Researcher: The target is a bacterial gluconolactonase, or possibly one domain of it. Target sequence: MVNGRDFAKLEFGVPDGLRVDAKGHVWCSGGEAVHVFHPDGTLLGRIRVPEEVANLCFGGPRGNRLFIAATTSVYAIYVNAKAPS
The binder is a nanobody of 125 residues, numbered sequentially along the chain rather than by an antibody scheme. Starting sequence: DVQLVESGGGLVQPGGSLRLSCAASGRTFSTYTFGWFRQAPGKEREFVVAISSRGVTNDAVSLEGRFTISRDNAKNTVYLQINSLRPEDTAVYYCASIETPLTFEGGAADLYPYWGQGTLVTVSS

Structure prediction before any mutation:
């Protein structure tokens, strides 16, 4: 890769898991949160989780359930996003 | 499913104030987080402010606290108070919701599965 560039930096935490949704938004674990980035690298927001987040994935029958694997628990929420087909 | 209907938009003068309402119908209002977003013509939908099921608020820092969200669980209604209106606040304002025990900072629109049709706010210049 000759012209690679930084996409984004986390304000806190270490990225352990990452998923890109069908719209190109990047959902990245880091510390006690999932960070959500626009395709241009702009931070759109965070999901606060009450323990360290290790990984995440989209699942469920329609692909729109976000599973968040944390230290002792797995959290699941229905979102308006899904993995690319 | 929850259904959301925004109201209260209209034409206002700069420096004025406006209160938008979002009537929610459907299952359990009290377990939902609500957010307000806005979209100016030709722009992407922008986060304004959100309120969790426990009443915790977070807002877009760039809006300088001019936007205040509140909720009335007895009326199944969420409000957006907009103060010190500016021409750049002209947009369609959308109410959105999600059932979750987690809290959010900022607002990725992709988090919210349920959306209203929007209400137009026009600030004259």
């Amino acid at each position: 890769m000759v012209n690679g560039r930084d996409f984004a930096k986390l304000e806190f935490g270490v990225p352990d898991g990452l998923r890109v949704d069908a719209k190109g938004h990047v959902w990245c674990s880091g510390g006690e949160a999932v960070h959500v980035f626009h395709p241009d690298g702009t931070l759109l927001g965070r999901i606060r989780v009450p323990e360290e987040v290790a990984n995440l994935c989209f699942g469920g029958p329609r692909g729109n359930r976000l599973f968040i694997a944390a230290t002792t628990s797995v959290y699941a929420i229905y979102v308006n996003a899904k993995a690319p087909s | 499913d929850v259904q959301l209907v925004e109201s209260g938009g209209g034409l206002v003068q700069p420096g004025g104030s406006l209160r938008l309402s979002c009537a929610a119908s459907g299952r359990t209002f009290s377990t939902y987080t609500f957010g307000w977003f806005r979209q100016a013509p030709g722009k992407e939908r922008e986060f304004v402010v959100a309120i969790s099921s426990r009443g915790v608020t977070n807002d877009a820092v760039s809006l300088e606290g001019r936007f205040t969200i509140s909720r009335d669980n007895a009326k199944n209604t969420v409000y957006l108070q907009i103060n010190s209106l500016r021409p750049e606040d002209t947009a369609v304002y959308y109410c959105a919701s999600i059932e979750t025990p987690l809290t959010f900072e900022g607002g990725a629109a992709d988090l919210y599965p349920y959306w209203g049709q929007g209400t137009l706010v026009t600030v004259s210049s």
What does the binding site look like?

Modeller: Target strands supply D21, W27, V36, L44, G45, R46, I47, R48, I68, Y75, I77 and Y78, and loops add H38, P50, V79, N80 and A81. It is a largely hydrophobic surface with two positive charges, R46 and R48. The structures and the binding outcomes discussed here all come from a structure prediction model; none is measured.

Researcher: And how does the starting nanobody meet it?

Modeller: Through CDR3. Binder T103, E105 and G107 pair backbone to backbone with target R48, R46 and L44. Between and beyond them, L102, F104, A108, L111 and P113 offer hydrophobic side chains, while E105 and D110 bring negative charge. This design is the first baseline.

Researcher: Take the mutant with T103L and Y112P. T103 has its backbone bond with R48, and Y112 only grazes N80.

Modeller: It ranks far lower, and the baseline stays. The model finds no dependable placement for this mutant, so there are no new contacts to read. Proline stiffens a backbone, which may disturb the loop at 112, but the two swaps are not separated.

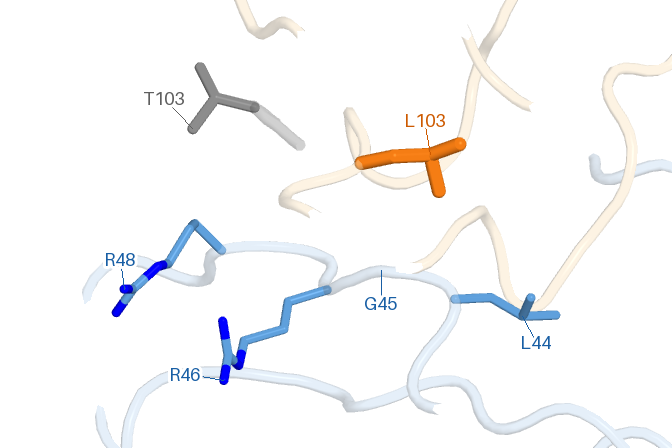
T103L, with the old side chain in gray, the new one in orange and the target's L44, G45, R46 and R48 in blue. These views use one predicted model apiece and draw its polar contacts as dashes; some don't hold up in repeat predictions, and the text doesn't count them.

Researcher: Next, A109R, D110P and L111F together. A109 lies near N80 with little contact. D110 forms a salt bridge with K23, hydrogen-bonds to H25, pairs by backbone with N80 and sits close to the like-charged D21. L111 covers W27 and I47.

Modeller: The trio is predicted to be highly damaging, so nothing is carried forward. Again no reliable pose emerges. Proline's rigidity at 110 is a plausible cause, though any of the three could be responsible.

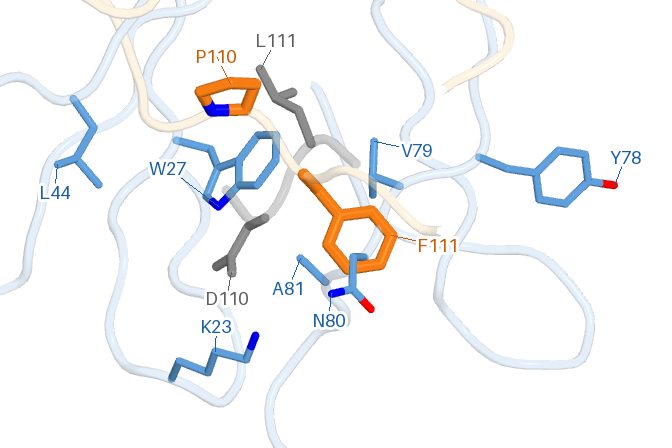
D110P and L111F beside target residues K23, W27, L44, Y78, V79, N80 and A81.

Researcher: What about F104E with E105W? F104 rests on I47. E105 forms salt bridges with R46 and R48, besides its backbone bond with R46.

Modeller: That mutant is computed to be strongly unfavorable, and the baseline is unchanged. Its docking is unresolved. Tryptophan carries no charge, so it cannot replace E105's salt bridges, which probably contributes.

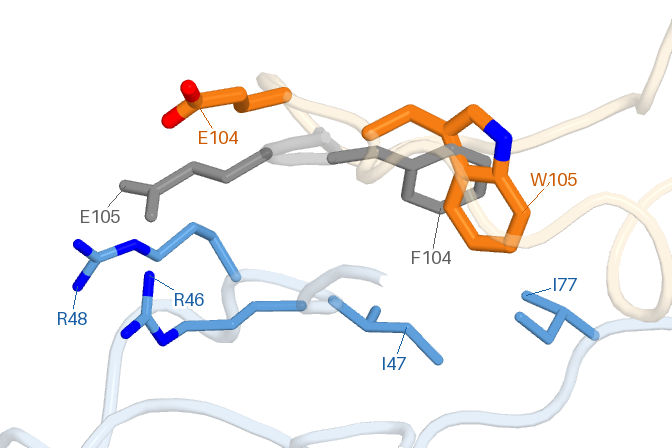
F104E and E105W beside target residues R46, I47, R48 and I77.

Researcher: Now F104Y and P113K. F104 still faces I47, and P113 sits against V79.

Modeller: Binding is predicted to be severely impaired, and neither swap is kept. The model cannot settle how this mutant docks. A charged lysine is a poor chemical match for V79, which may be part of the problem.

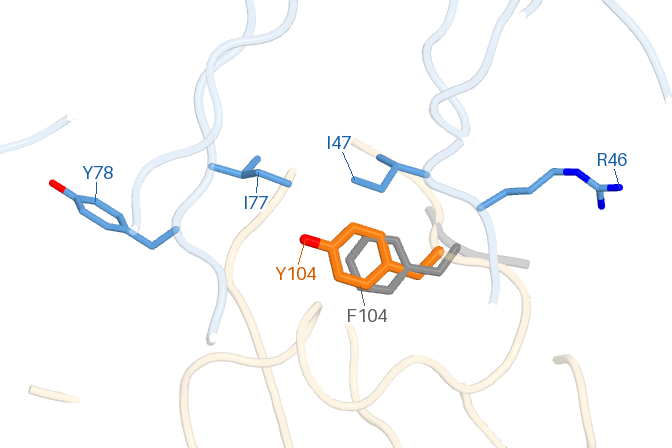
F104Y beside target residues R46, I47, I77 and Y78.

Researcher: I98M and F104L? I98, also in CDR3, has slight contact with I77, Y78 and V79.

Modeller: This mutant ranks lower, though not drastically, and the baseline holds. M98 now contacts I77, and L104 keeps F104's contact with I47. Those contacts don't explain the drop.

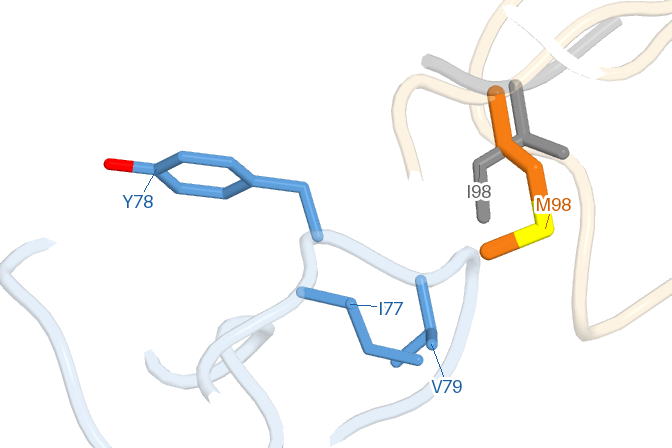
I98M beside target residues I77, Y78 and V79.

Researcher: Consider E105K, G107P and D110T. That alters the residue facing the arginines, the backbone partner of L44, and the aspartate near K23 and D21.

Modeller: It is predicted to be very damaging, with no credible pose, and the baseline remains. K105 would place a positive charge near R46 and R48, where repulsion is likely. The other two swaps may matter as well.

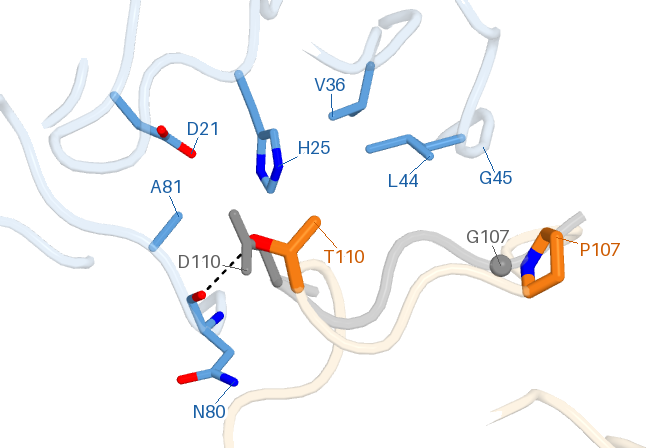
G107P and D110T beside target residues D21, H25, V36, L44, G45, N80 and A81.

Researcher: S52D and L111F. S52, in CDR2, has no steady target contact; L111 covers W27 and I47.

Modeller: This mutant ranks higher, so both swaps enter the baseline. F111 keeps W27 and I47 and adds V36, G45 and R46, while L102 gains I77. The larger aromatic ring probably covers more of the surface. D52 still touches nothing steadily, but its share is not isolated.

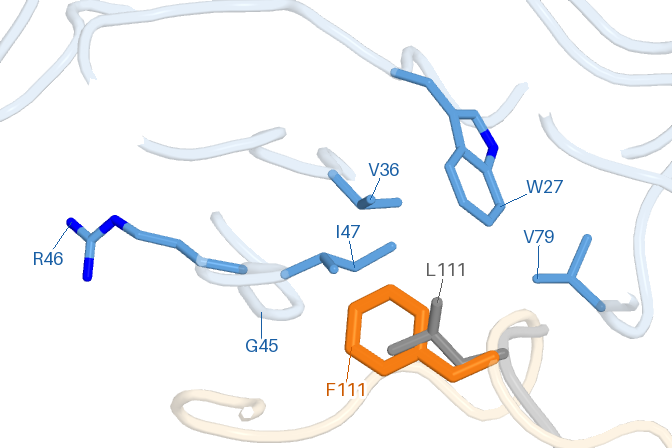
L111F beside target residues W27, V36, G45, R46, I47 and V79.

Researcher: On that baseline, I98V, Y112I and P113R. The old residues lightly touch I77, Y78 and V79, graze N80, and pack against V79, respectively.

Modeller: The mutant is computed to be unfavorable, and the baseline stays. Yet V98 contacts I77, the backbone of I112 bonds to N80, and R113 reaches Y78 as well as V79. Elsewhere, D110 loses its salt bridge with K23 and A108 trades L44 for G45 and R46. The contacts give no clear reason.

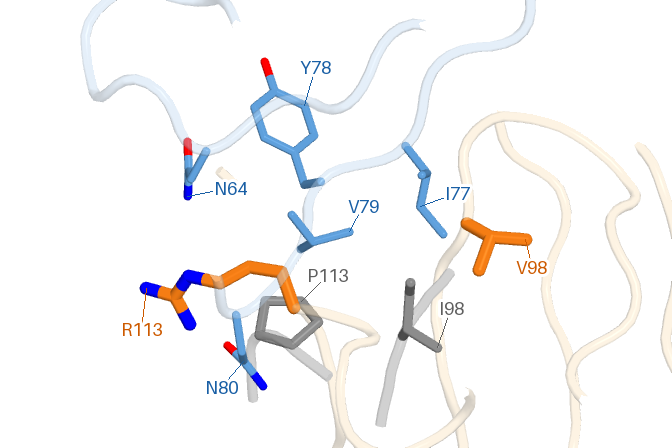
I98V and P113R beside target residues N64, I77, Y78, V79 and N80.

Researcher: L102G, T103V and A109S? L102 now covers I47, V49, Y75 and I77; T103 bonds with R48 through its backbone; A109 barely meets N80.

Modeller: It ranks far lower and is not adopted. V103 keeps the backbone bond and adds contact with R48, but G102 has only a backbone bond with R48. S109 has no steady contact, and G107 loses its bond with L44. Glycine has no side chain to cover the hydrophobic patch, a likely reason.

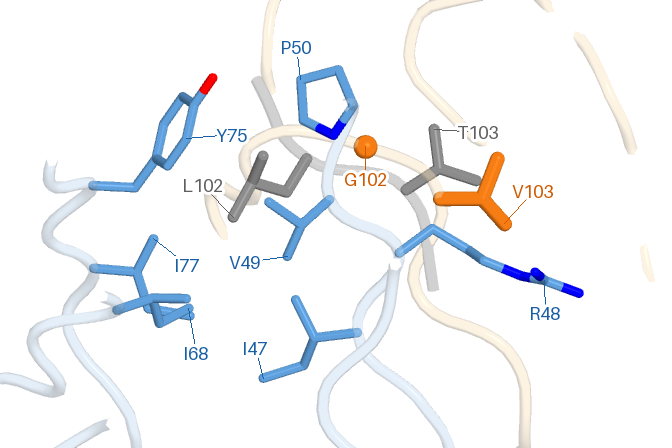
L102G and T103V beside target residues I47, R48, V49, P50, I68, Y75 and I77.

Researcher: E105Q with D110H. E105 has its salt bridges to both arginines, and D110 touches H25, W27 and A81 besides its polar contacts.

Modeller: The pair is predicted to impair binding, so the baseline is retained. Q105 still hydrogen-bonds to R46 and R48, and H110 keeps the backbone bond with N80 while also meeting V36. Glutamine is neutral, however, and the lost charge attraction to the arginines may be costly.

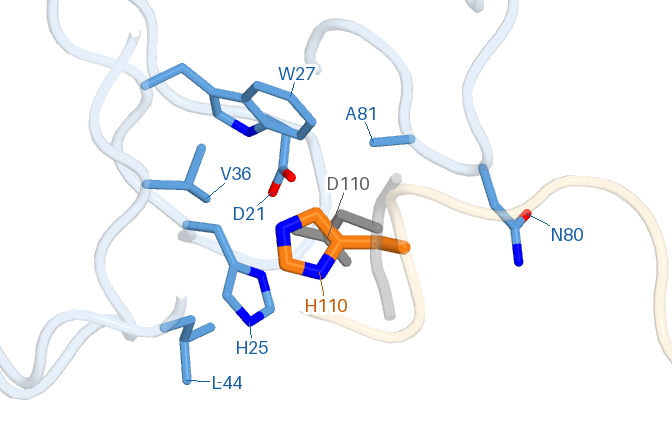
D110H beside target residues D21, H25, W27, V36, L44, N80 and A81.

Researcher: G106Y and F111L. G106 has little contact with L44 and G45, whereas F111 spreads over W27, V36, G45, R46 and I47.

Modeller: That is predicted to be severely damaging, and F111 stays in the baseline. Y106 touches L43 and G45, but L111 retreats to W27 and I47, and G107 loses its bond with L44. Leucine's smaller side chain fits that shrinkage, although Y106 may share the blame.

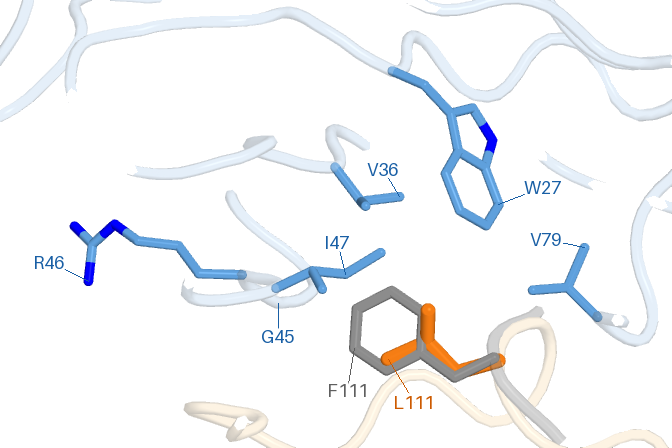
F111L beside target residues W27, V36, G45, R46, I47 and V79.

Researcher: I98F and Y112D? Both old residues have only light contact, I98 with I77, Y78 and V79, and Y112 with N80.

Modeller: The mutant ranks far below the baseline, which is kept. No pose can be trusted. Phenylalanine may be too bulky at 98, but the acid at 112 is an equally open explanation.

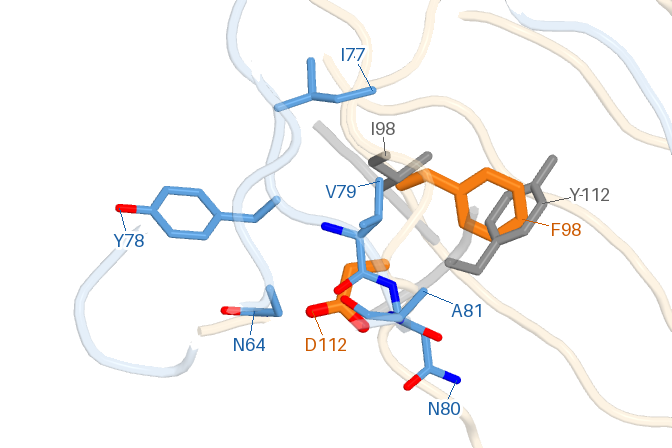
I98F and Y112D beside target residues N64, I77, Y78, V79, N80 and A81.

Researcher: L102P, F104D and G106S. Here L102 and F104 supply hydrophobic contact, with I47 shared between them, and G106 is near L44 and G45.

Modeller: Computed to be highly unfavorable; the baseline does not move. The model offers no firm placement. A charged aspartate facing I47 is a likely mismatch, though three swaps came together.

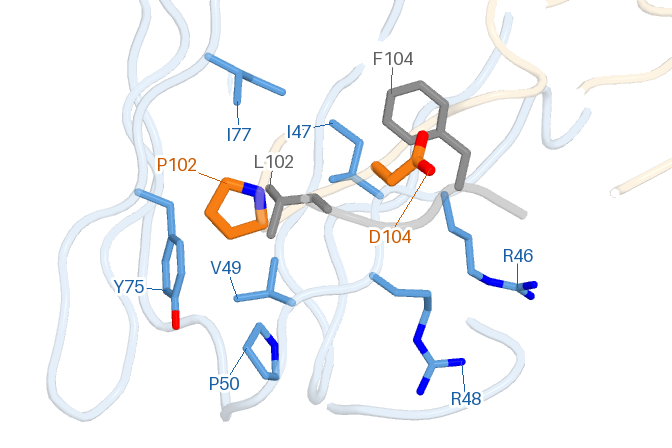
L102P and F104D beside target residues R46, I47, R48, V49, P50, Y75 and I77.

Researcher: T28D, N58D and D110A. T28 in CDR1 and N58 in CDR2 have no steady contact. D110 has its salt bridge with K23, its bond to H25 and its proximity to D21.

Modeller: This mutant is predicted to be advantageous, and all three swaps join the baseline. A110 keeps W27 and the backbone bond with N80, and Y112's backbone now bonds to N80 too. Relief from the like charge of D21 may outweigh the lost salt bridge. D28 and D58 make no steady contact, and their contribution remains unknown.

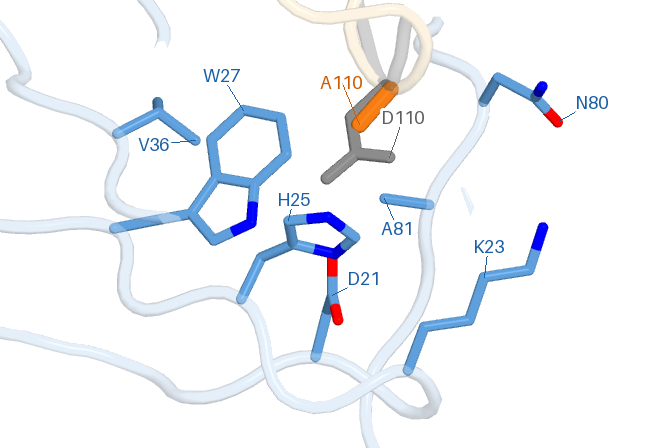
D110A beside target residues D21, K23, H25, W27, V36, N80 and A81.

Researcher: From there, A109R and P113A. A109 grazes N80, and P113 packs against V79.

Modeller: It ranks far lower, leaving the baseline as it was. R109 gains V79 and a hydrogen bond to N80, but A113 touches nothing steadily. The whole pose shifts: A108 loses L44, A110 loses W27, and framework residue E44 loses its bond to H38. The long, charged arginine may displace the loop, though P113A is not ruled out.

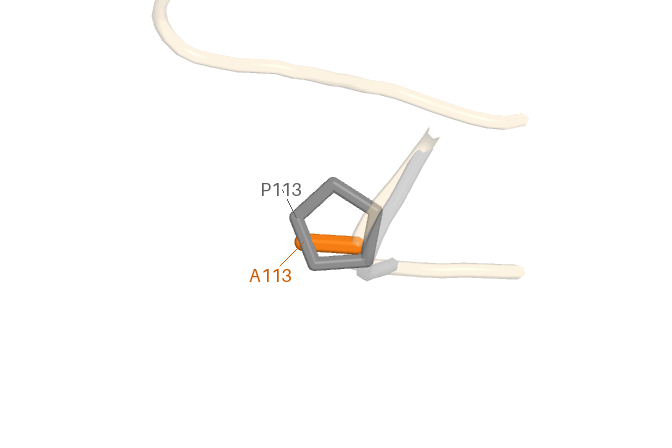
P113A, with no target residue close enough to be drawn.

Researcher: T103V and F104L, then. T103 bonds with R48 through its backbone, and F104 packs against I47.

Modeller: The double mutant ranks higher, and both swaps are carried forward. V103 keeps the backbone bond and adds side-chain contact with R48; L104 stays on I47. Valine's more hydrophobic side chain may help, but the pair is not separated.

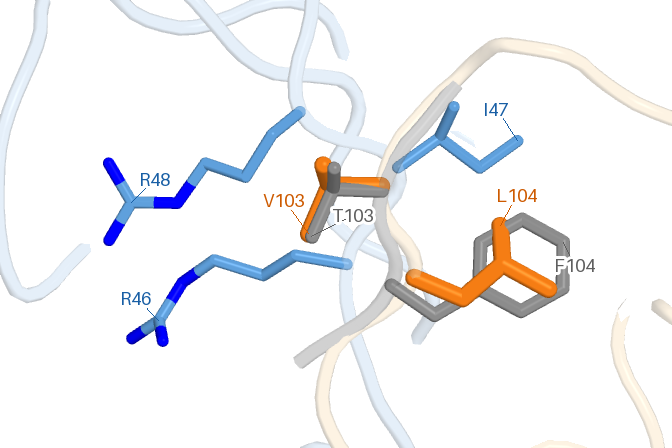
T103V and F104L beside target residues R46, I47 and R48.

Researcher: Y32F, G55D and A109L? Y32 in CDR1 and G55 in CDR2 have no steady contact, and A109 only brushes N80.

Modeller: The mutant is predicted to be tolerated, ranking about level, so the baseline stays. F32 and D55 remain without steady contact, and L109 still only brushes N80. Elsewhere L102 gains V49 while E44 loses H38. Little changes where the swaps sit, consistent with the result.

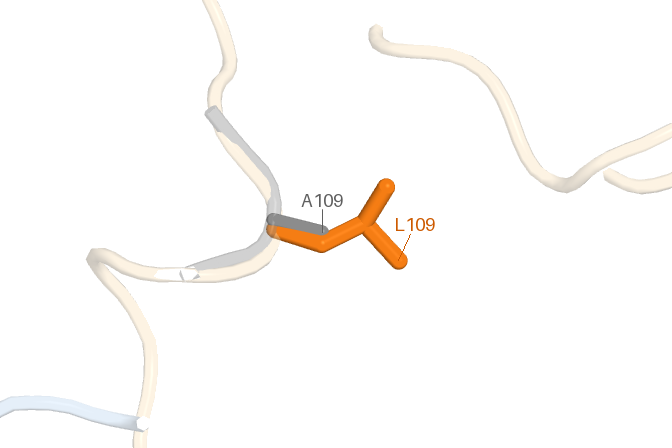
A109L, with no target residue close enough to be drawn.

Researcher: E105A and P113R. E105 holds R46 and R48, and P113 holds V79.

Modeller: Binding is predicted to be badly impaired, and the baseline is kept. The docking is left uncertain. Alanine cannot form E105's salt bridges, a probable factor, with P113R confounding it.

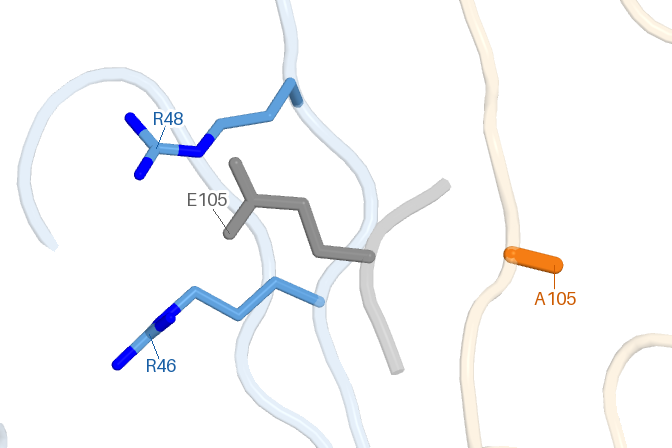
E105A beside target residues R46 and R48.

Researcher: Which design is best overall?

Modeller: The baseline carrying T28D, S52D, N58D, T103V, F104L, D110A and L111F. It ranks far higher than the start, with a confidently predicted interface. Final sequence: DVQLVESGGGLVQPGGSLRLSCAASGRDFSTYTFGWFRQAPGKEREFVVAIDSRGVTDDAVSLEGRFTISRDNAKNTVYLQINSLRPEDTAVYYCASIETPLVLEGGAAAFYPYWGQGTLVTVSS

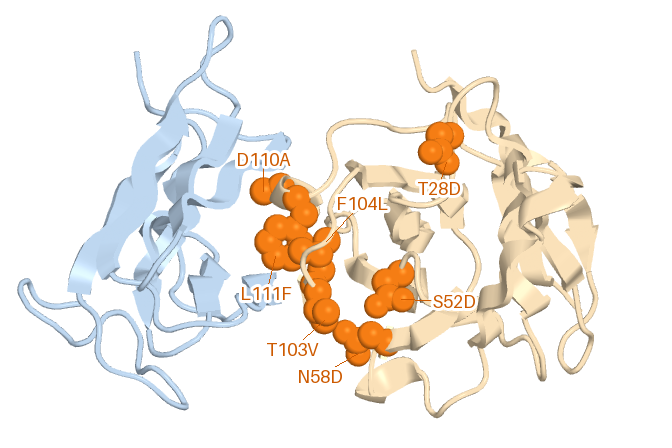
The whole final complex, target in pale blue and binder in pale orange, with the side chains that differ from the start as orange spheres.

Researcher: What does this target want from a binder?

Modeller: The predictions favor a CDR3 that pairs its backbone with L44, R46 and R48 and lays hydrophobic side chains over the strands. At 111 they favor a large aromatic: F111 arrives with a gain, and its reversal to leucine comes with a large loss, though never alone. L102 belongs on the patch around I47 and Y75; glycine and proline there accompany large losses. V103 and L104 work as a pair, while acids at 104 appear only in poorly ranked mutants.

E105 should stay negative to face R46 and R48: tryptophan, lysine, glutamine and alanine all rank lower, always with company. At 110, small, neutral alanine is favored over aspartate, with the doubt that T28D and N58D came along; proline, threonine and histidine appear only in lower-ranked mutants. P113 suits V79 better than lysine, arginine or alanine seem to, and I98 and Y112 are best left alone on this evidence. Position 109 accepts leucine, but arginine there twice accompanies a large loss. Finally, avoid proline within this loop beyond P101 and P113, and keep G106 and G107, since every mutant changing them ranks far lower.